# Designing a helical minibinder against pantothenate synthetase

This site on pantothenate synthetase from *Caulobacter vibrioides* mixes nonpolar side chains, exposed backbone and charged groups, many of them on loops. A binder must cover the greasy patches while giving polar atoms suitable partners to replace the water they lose.

Target sequence: MTSPIIVRTVAEMREHVRAWKAAGQRVAVVPTMGALHEGHLSLVRLAQQHAERVIATVFVNPKQFAPHEDFDAYPRGEAADAEKLALVGCDLLFAPNATEMYAPGFSTLVSVSGVSEPLEGAARPQFFGGVATVVAKLFIQSQADVAVFGEKDYQQLQVVRRMARDLDIPVEIIGAPTARAEDGLALSSRNAYLSAEERAAAVALPTAMKAAAAAVAQGGPIEDAERSAVAALQAAGFGQVDYVEIREASDLSRLGPGPIGEASGRILVAAWLGKTRLIDNMAVG

Starting binder, 64 residues: MLTLKEIKIIFSDMLGKYNFYIEYLINLHASDPGDEELAAMIKKQEAKSDAVYDASQEVYKALQ

In silico complex, binder last:
């Protein structure tokens, strides 16, 4: 078990990256916000299948963090994160402070239109600008050949893909399949907040998505599949349903109301079980 | 004057930020389950998030 090299500055990270590339090695980056769990480690393992060297980044974006006034009470977890990364043999941990990422006078925003606007973007219109900005910086800073993101935040993955394509960033972006419990529920730290009854009901989410995907694969109308999924979630005890939508997989444009035809689709869901908001998605067609 | 749609955006943004922080704290706490300070922080943020959620549902009902 070998601990990762820990670096704090872009210059330090690039020194290692230059040496690795001079040795003919490919470099992957796995961006995270720290407090690592098995889901993050699985991304590192996938990255190791595509590159000889893997950088995990740990940076909590202050713009995503600002609604909590208690900035001084931010707990640290870097030692635990480094130990977990050592278990999978990650090569380098880039852990910059906020000033390294956003120097005084920082005045740049990367925006992605279209793919960013529906779903989570409709609920939080400025969110994906923050994501695109920090990820663009991480790609440029690391000079990675490969980046790995989880499919659980599918819209984020597609925003990052569109950003990298449009800015001609030479990084191959790989989406990792969502980790799931034995009953199919997407793994999330927030699952621990479900009561026993809610946890039993939560399986309705992946079940409803699979049923909708099957109906559409058999030529059924998308609109009917979406409505049936909403009804199934409500019957299982979900309260507010923020969305159940089948969209084009790459740009998230709306599909339907009729059959999917030749399109490559994705069903995306956000719904509340008690006071816990669950999100999930899977391929359709 | 804010529309219902704009009000939903405000609450969704607030709840999203609480959800991120709570999830972050839960992941840290999983690595050190005996840390009572982290456990207390989680409960504090959960209570704030629950109050914001409850308020949002009352506002939505009032405006519908």
């Amino acid at each position: 078990m070998t601990s990762p090299i820990i670096v704090r500055t872009v210059a330090e990270m690039r020194e290692h990256v230059r040496a690795w590339k001079a040795a003919g090695q490919r470099v992957a980056v796995v961006p995270t916000m720290g407090a690592l769990h098995e889901g993050h480690l699985s991304l590192v393992r996938l990255a190791q299948q595509h590159a000889e060297r893997v950088i995990a980044t740990v940076f909590v974006n202050p713009k995503q963090f600002a609604p909590h006034e208690d900035f001084d009470a931010y707990p640290r977890g870097e030692a635990a994160d480094a130990e977990k990364l050592a278990l999978v043999g990650c090569d380098l941990l880039f852990a910059p402070n906020a000033t390294e990422m956003y120097a005084p006078g920082f005045s740049t925003l990367v925006s992605v239109s279209g793919v960013s606007e529906p779903l989570e973007g409709a609920a939080r219109p400025q969110f994906f600008g923050g994501v695109a900005t920090v990820v663009a910086k991480l790609f440029i800073q690391s000079q990675a050949d490969v980046a790995v993101f989880g499919e659980k935040d599918y819209q984020q993955l597609q925003v990052v893909r569109r950003m990298a394509r449009d800015l001609d960033i030479p990084v191959e972006i790989i989406g990792a399949p969502t980790a799931r419990a034995e009953d199919g529920l997407a793994l999330s730290s927030r699952n621990a907040y479900l009561s026993a009854e809610e946890r039993a009901a939560a399986v309705a989410l992946p079940t409803a998505m699979k049923a909708a995907a099957a109906a559409v694969a058999q030529g059924g109308p998308i609109e009917d599949a979406e409505r049936s999924a909403v009804a199934a979630l409500q019957a299982a005890g979900f309260g507010q349903v923020d969305y159940v939508e089948i969209r084009e997989a790459s740009d998230l444009s709306r599909l339907g109301p009729g059959p999917i035809g030749e399109a490559s689709g994705r069903i995306l869901v956000a719904a509340w079980l008690g006071k816990t908001r669950l999100i999930d998605n899977m391929a359709v067609g | 004057m804010l529309t219902l749609k704009e009000i939903k955006i405000i609450f969704s943004d607030m709840l999203g930020k609480y959800n991120f922080y709570i999830e972050y704290l839960i992941n840290l706490h999983a690595s050190d389950p005996g840390d009572e300070e982290l456990a207390a922080m989680i409960k504090k943020q959960e209570a704030k998030s629950d109050a914001v959620y409850d308020a949002s549902q009352e506002v939505y009902k009032a405006l519908q």

All structures and outcomes here are computed predictions, and none comes from an experiment. Each round makes one replacement in the binder and compares it with the reference, the best design so far, which is initially the starting sequence.

## Leucine 28 to valine

Leu28, in the binder's first helix, rests against the target's Ala35 and Pro75. What does changing it to valine do?

The design ranks lower. Val28 only grazes those two residues, so its shorter side chain probably leaves this nonpolar patch underfilled.

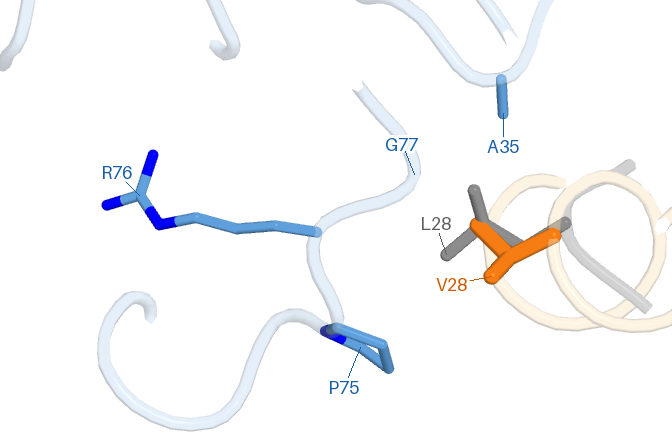
Leucine 28 to valine near Ala35 and Pro75, with the old side chain gray, the new one orange and target residues blue. Here and below, any dashes link polar atoms that lie close in one sampled model; some don't hold up in repeat predictions, and the text doesn't count them.

## Leucine 28 to tryptophan

How does tryptophan fare in place of Leu28, against the same Ala35 and Pro75 of the target?

Predicted binding is weaker. Trp28 keeps both contacts and reaches the target's Gly77 and Asp81, but binder Leu38 and Met41 lose touch with Pro75. The bulky ring may disturb the surrounding fit.

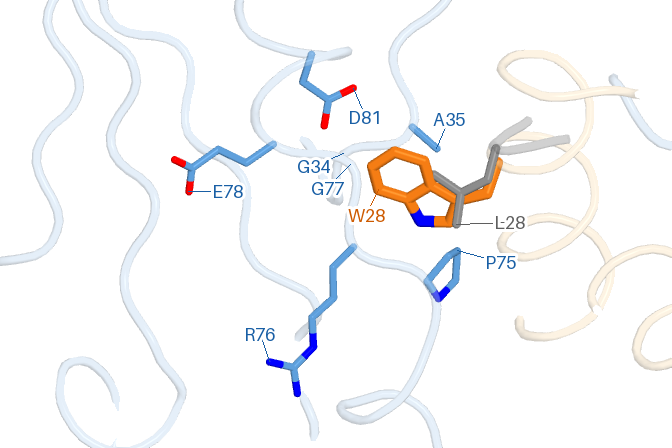
Leucine 28 to tryptophan, with the target's Ala35, Pro75, Gly77 and Asp81.

## Aspartate 54 to glutamate

Asp54, in the second helix, forms a salt bridge with the target's Lys275. What happens with glutamate?

This replacement is expected to reduce affinity. Glu54 finds no stable partner, although binder Asp50 takes up a bridge to Lys275. The charge is unchanged, so the extra length probably places it poorly.

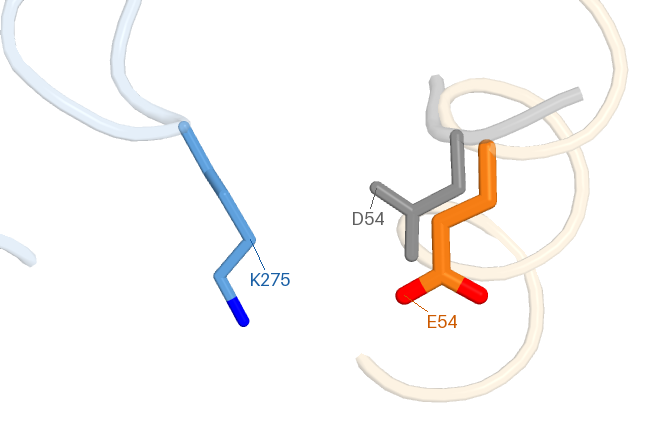
Aspartate 54 to glutamate, beside the target's Lys275.

## Isoleucine 9 to methionine

Early in the first helix, Ile9 lies against the target's Pro125. How does methionine compare?

It ranks lower. Met9 touches the target's Ala122 instead, and binder Ser12 loses contact with target Ala123. Compact, branched isoleucine may sit better against the proline ring than a flexible chain does.

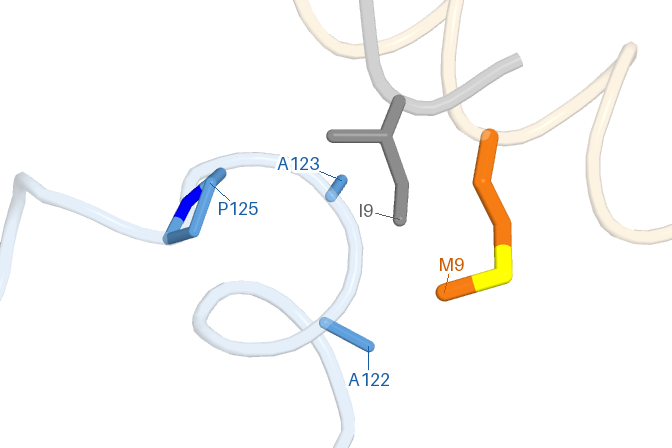
Isoleucine 9 to methionine, with the target's Ala122, Ala123 and Pro125.

## Leucine 28 to glutamine

What if Leu28, with its contacts to the target's Ala35 and Pro75, becomes glutamine?

The change is predicted to weaken binding. Gln28 retains only Ala35, and binder Asp13 loses its salt bridge to target Arg124. Taken with valine and tryptophan, this suggests that the position favors a nonpolar side chain of about leucine's size.

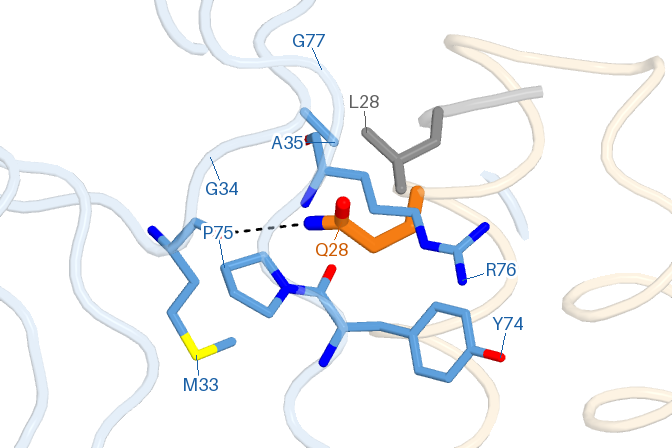
Leucine 28 to glutamine, near the target's Ala35, Tyr74 and Pro75.

## Leucine 38 to methionine

Leu38 meets the target's Pro75 from the second helix. What is the effect of methionine here?

Predicted binding is about the same, and the reference stays. Met38 still touches Pro75, though binder Met41 no longer does. Either greasy side chain seems able to cover this part of the proline.

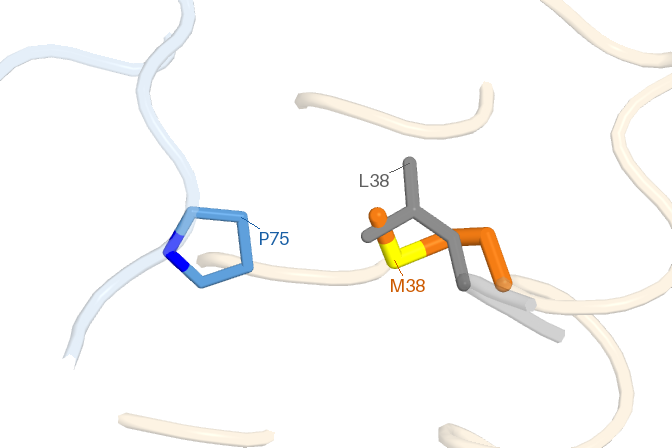
Leucine 38 to methionine, beside the target's Pro75.

## Aspartate 13 to serine

Asp13, in the first helix, makes a salt bridge with the target's Arg124. How does serine do?

The design ranks lower. Ser13 merely brushes the target's Ala123 and Arg124, and binder Ile9 shifts from Pro125 to Ala123. Losing the charge pair probably loosens this end of the helix.

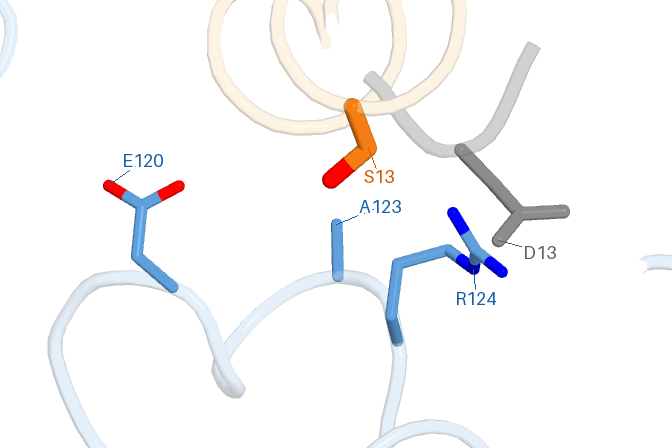
Aspartate 13 to serine, with the target's Ala123 and Arg124.

## Asparagine 27 to threonine

Asn27, in the first helix, touches the target's Ala35 and His37 and hydrogen bonds to Ser189 and the Ala35 backbone. What follows from changing it to threonine?

Predicted binding is much weaker. Thr27 keeps these contacts except for the backbone hydrogen bond. Asparagine's amide can probably bridge two partners that threonine's short hydroxyl arm cannot span.

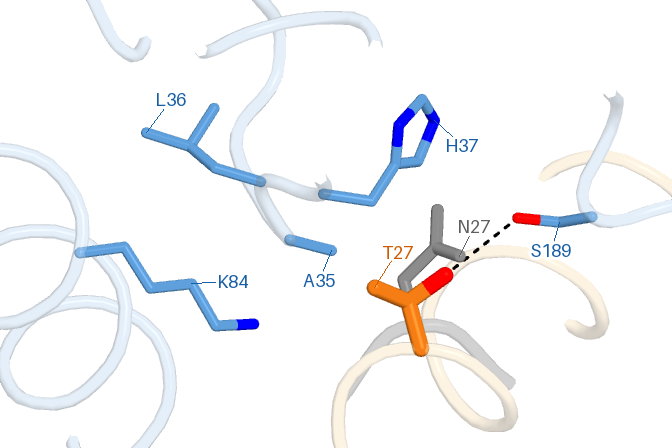
Asparagine 27 to threonine, with the target's Ala35, His37 and Ser189.

## Leucine 15 to lysine

Leu15, in the first helix, makes only glancing contact with the target's Trp272. How does lysine fare?

It ranks far lower. Lys15 lies against Trp272 and hydrogen bonds to the backbone of target Lys275, but binder Leu28, Leu38 and Met41 all lose target Pro75. The new contacts may come at the price of shifting the binder off that proline.

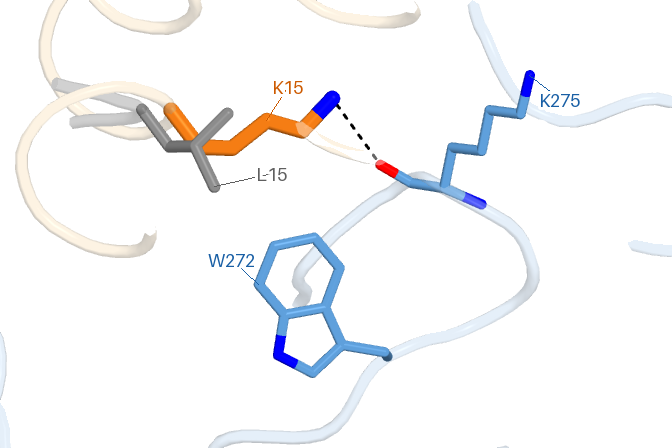
Leucine 15 to lysine, with the target's Trp272 and Lys275.

## Methionine 41 to phenylalanine

Met41, in the second helix, touches the target's Pro75. What does phenylalanine do there?

It is expected to reduce affinity. Phe41 contacts the target's Tyr74 instead, while binder Phe20 loses target Val60 and binder Glu23 loses target Arg190. The rigid ring may nudge the first helix out of position.

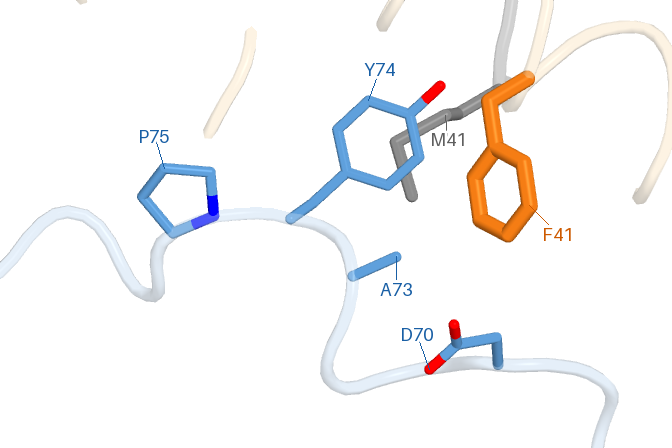
Methionine 41 to phenylalanine, near the target's Tyr74 and Pro75.

## Leucine 38 to tryptophan

What happens when Leu38, against the target's Pro75, becomes tryptophan?

The ranking is essentially unchanged, so the reference keeps leucine. Trp38 maintains the contact, and binder Tyr21 also reaches Pro75. With methionine tolerated too, this position appears to have room for nonpolar side chains of varied size.

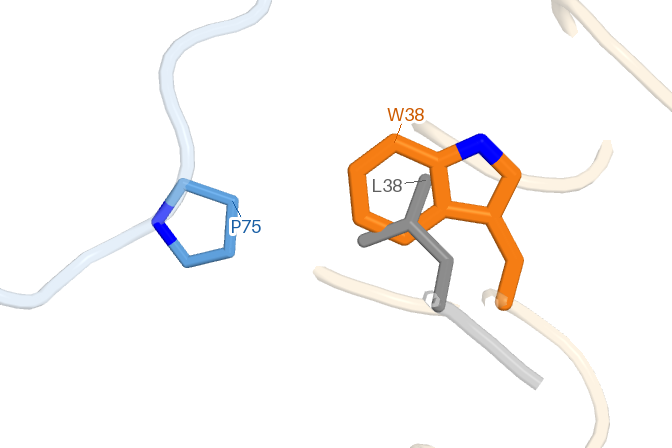
Leucine 38 to tryptophan, beside the target's Pro75.

## Glutamate 23 to tyrosine

Glu23, midway along the first helix, lies against the target's Arg190. How does tyrosine compare?

The design ranks far lower. The model cannot place this binder with confidence, so there are no reliable contacts to explain the result. Putting a bulky neutral ring in place of an acid beside arginine is a possible cause.

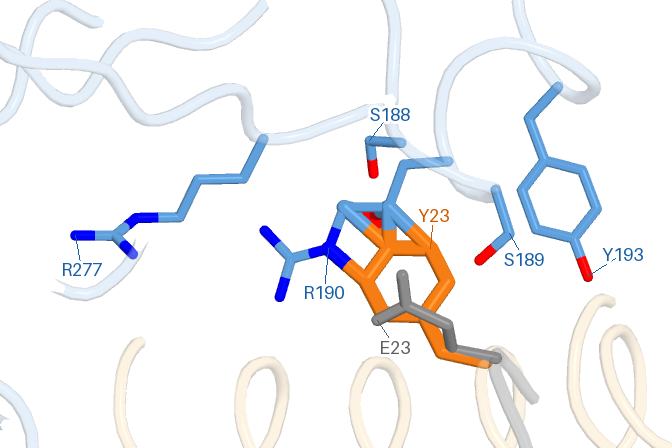
Glutamate 23 to tyrosine, with the target's Ser188, Ser189, Arg190 and Tyr193.

## Tyrosine 24 to phenylalanine

Tyr24, in the first helix, contacts the target's Ala35, Tyr74 and Pro75 and hydrogen bonds to the Pro75 backbone. What does phenylalanine change?

Predicted binding holds about level, and the reference keeps tyrosine. Phe24 retains Ala35 and Tyr74 but loses both interactions with Pro75. The ring probably matters more than the hydroxyl, whose hydrogen bond may only repay the cost of shedding water.

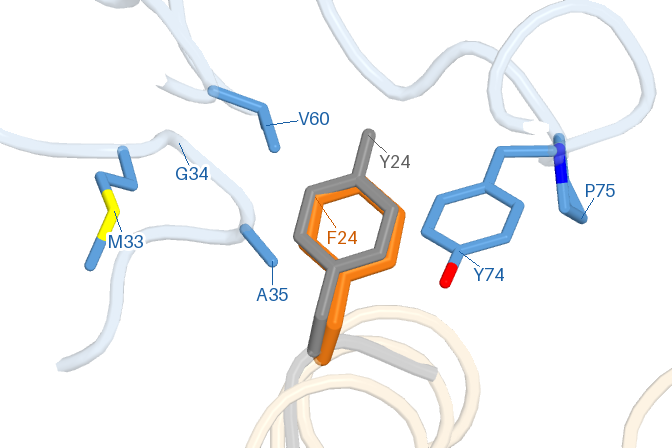
Tyrosine 24 to phenylalanine, with the target's Ala35, Tyr74 and Pro75.

## Serine 31 to aspartate

Ser31, at the end of the first helix, hydrogen bonds to the target's Lys84. What is the effect of aspartate?

The replacement is predicted to strengthen binding, and this design becomes the reference. Asp31 forms a salt bridge with Lys84, probably adding charge attraction where a polar contact is already well placed.

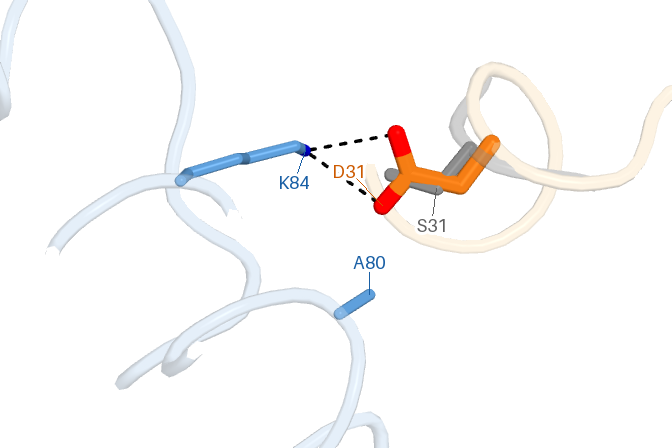
Serine 31 to aspartate, with the target's Ala80 and Lys84.

## Tyrosine 21 to arginine

In the reference carrying Asp31, Tyr21 of the first helix rests against the target's Tyr74. How does arginine do?

It ranks about the same and is not carried forward. Arg21 hydrogen bonds to the target's His68 and touches Phe71, and new salt bridges form elsewhere. Binder Tyr24, Leu25 and Leu28 lose interactions with target Pro75, so gains and losses may cancel.

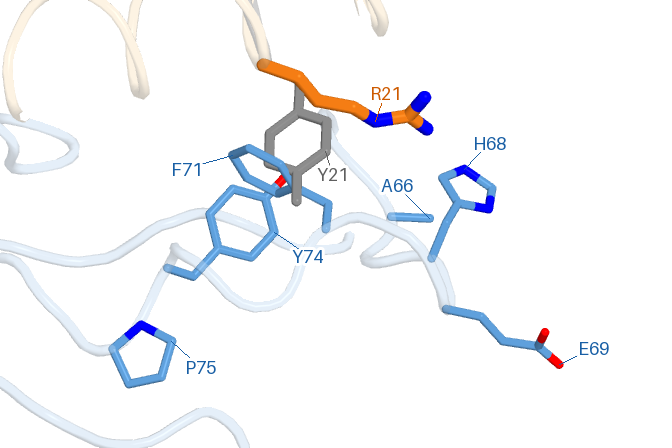
Tyrosine 21 to arginine, with the target's His68, Phe71 and Tyr74.

## Glutamate 46 to methionine

Glu46, in the second helix, lies against the target's Tyr193. What happens with methionine?

This change is expected to enhance affinity, and it joins Asp31 in the reference. Met46 keeps the Tyr193 contact, and binder Ile26 gains one with target Arg190. A nonpolar chain probably suits the aromatic ring better than a carboxylate, which is costly to shield from water.

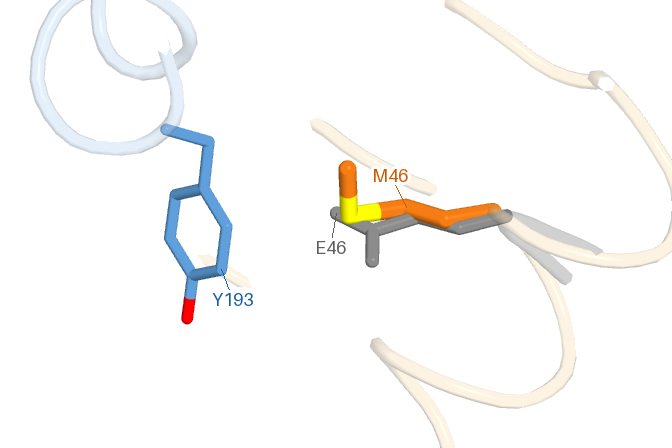
Glutamate 46 to methionine, beside the target's Tyr193.

## What the target wants from a binder

The best design combines serine 31 to aspartate with glutamate 46 to methionine. It ranks far higher than the start, and its interface is predicted with confidence.

Final sequence: MLTLKEIKIIFSDMLGKYNFYIEYLINLHADDPGDEELAAMIKKQMAKSDAVYDASQEVYKALQ

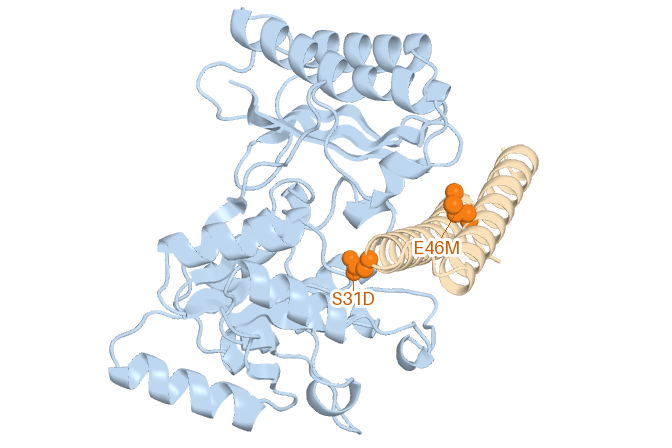
The final complex, with the target pale blue, the binder pale orange and the replaced side chains, Asp31 and Met46, as orange spheres.

The predictions favor nonpolar cover for the target's Ala35, Tyr74 and Pro75, supplied by an aromatic ring at binder position 24, leucine at 28 and methionine at 41. They also favor binder Ile9 against target Pro125 and binder Met46 against target Tyr193. Binder Phe20 contacts the target's Met33, Val60 and Phe65, but its importance is untested. Binder positions 21 and 38 tolerate the alternatives tried.

Among polar contacts, the predictions favor binder Asn27 bridging the target's Ala35 backbone and Ser189, and binder Glu23 beside Ser188 and Arg190. Aspartates at binder positions 13, 31 and 54 pair with the target's Arg124, Lys84 and Lys275, respectively.

They disfavor removing the charge at binder position 13, lengthening the acid at 54, and placing rings at 23, 28 or 41. Lysine at 15 is also one to avoid: a side chain can gain contacts of its own while the design as a whole ranks far lower.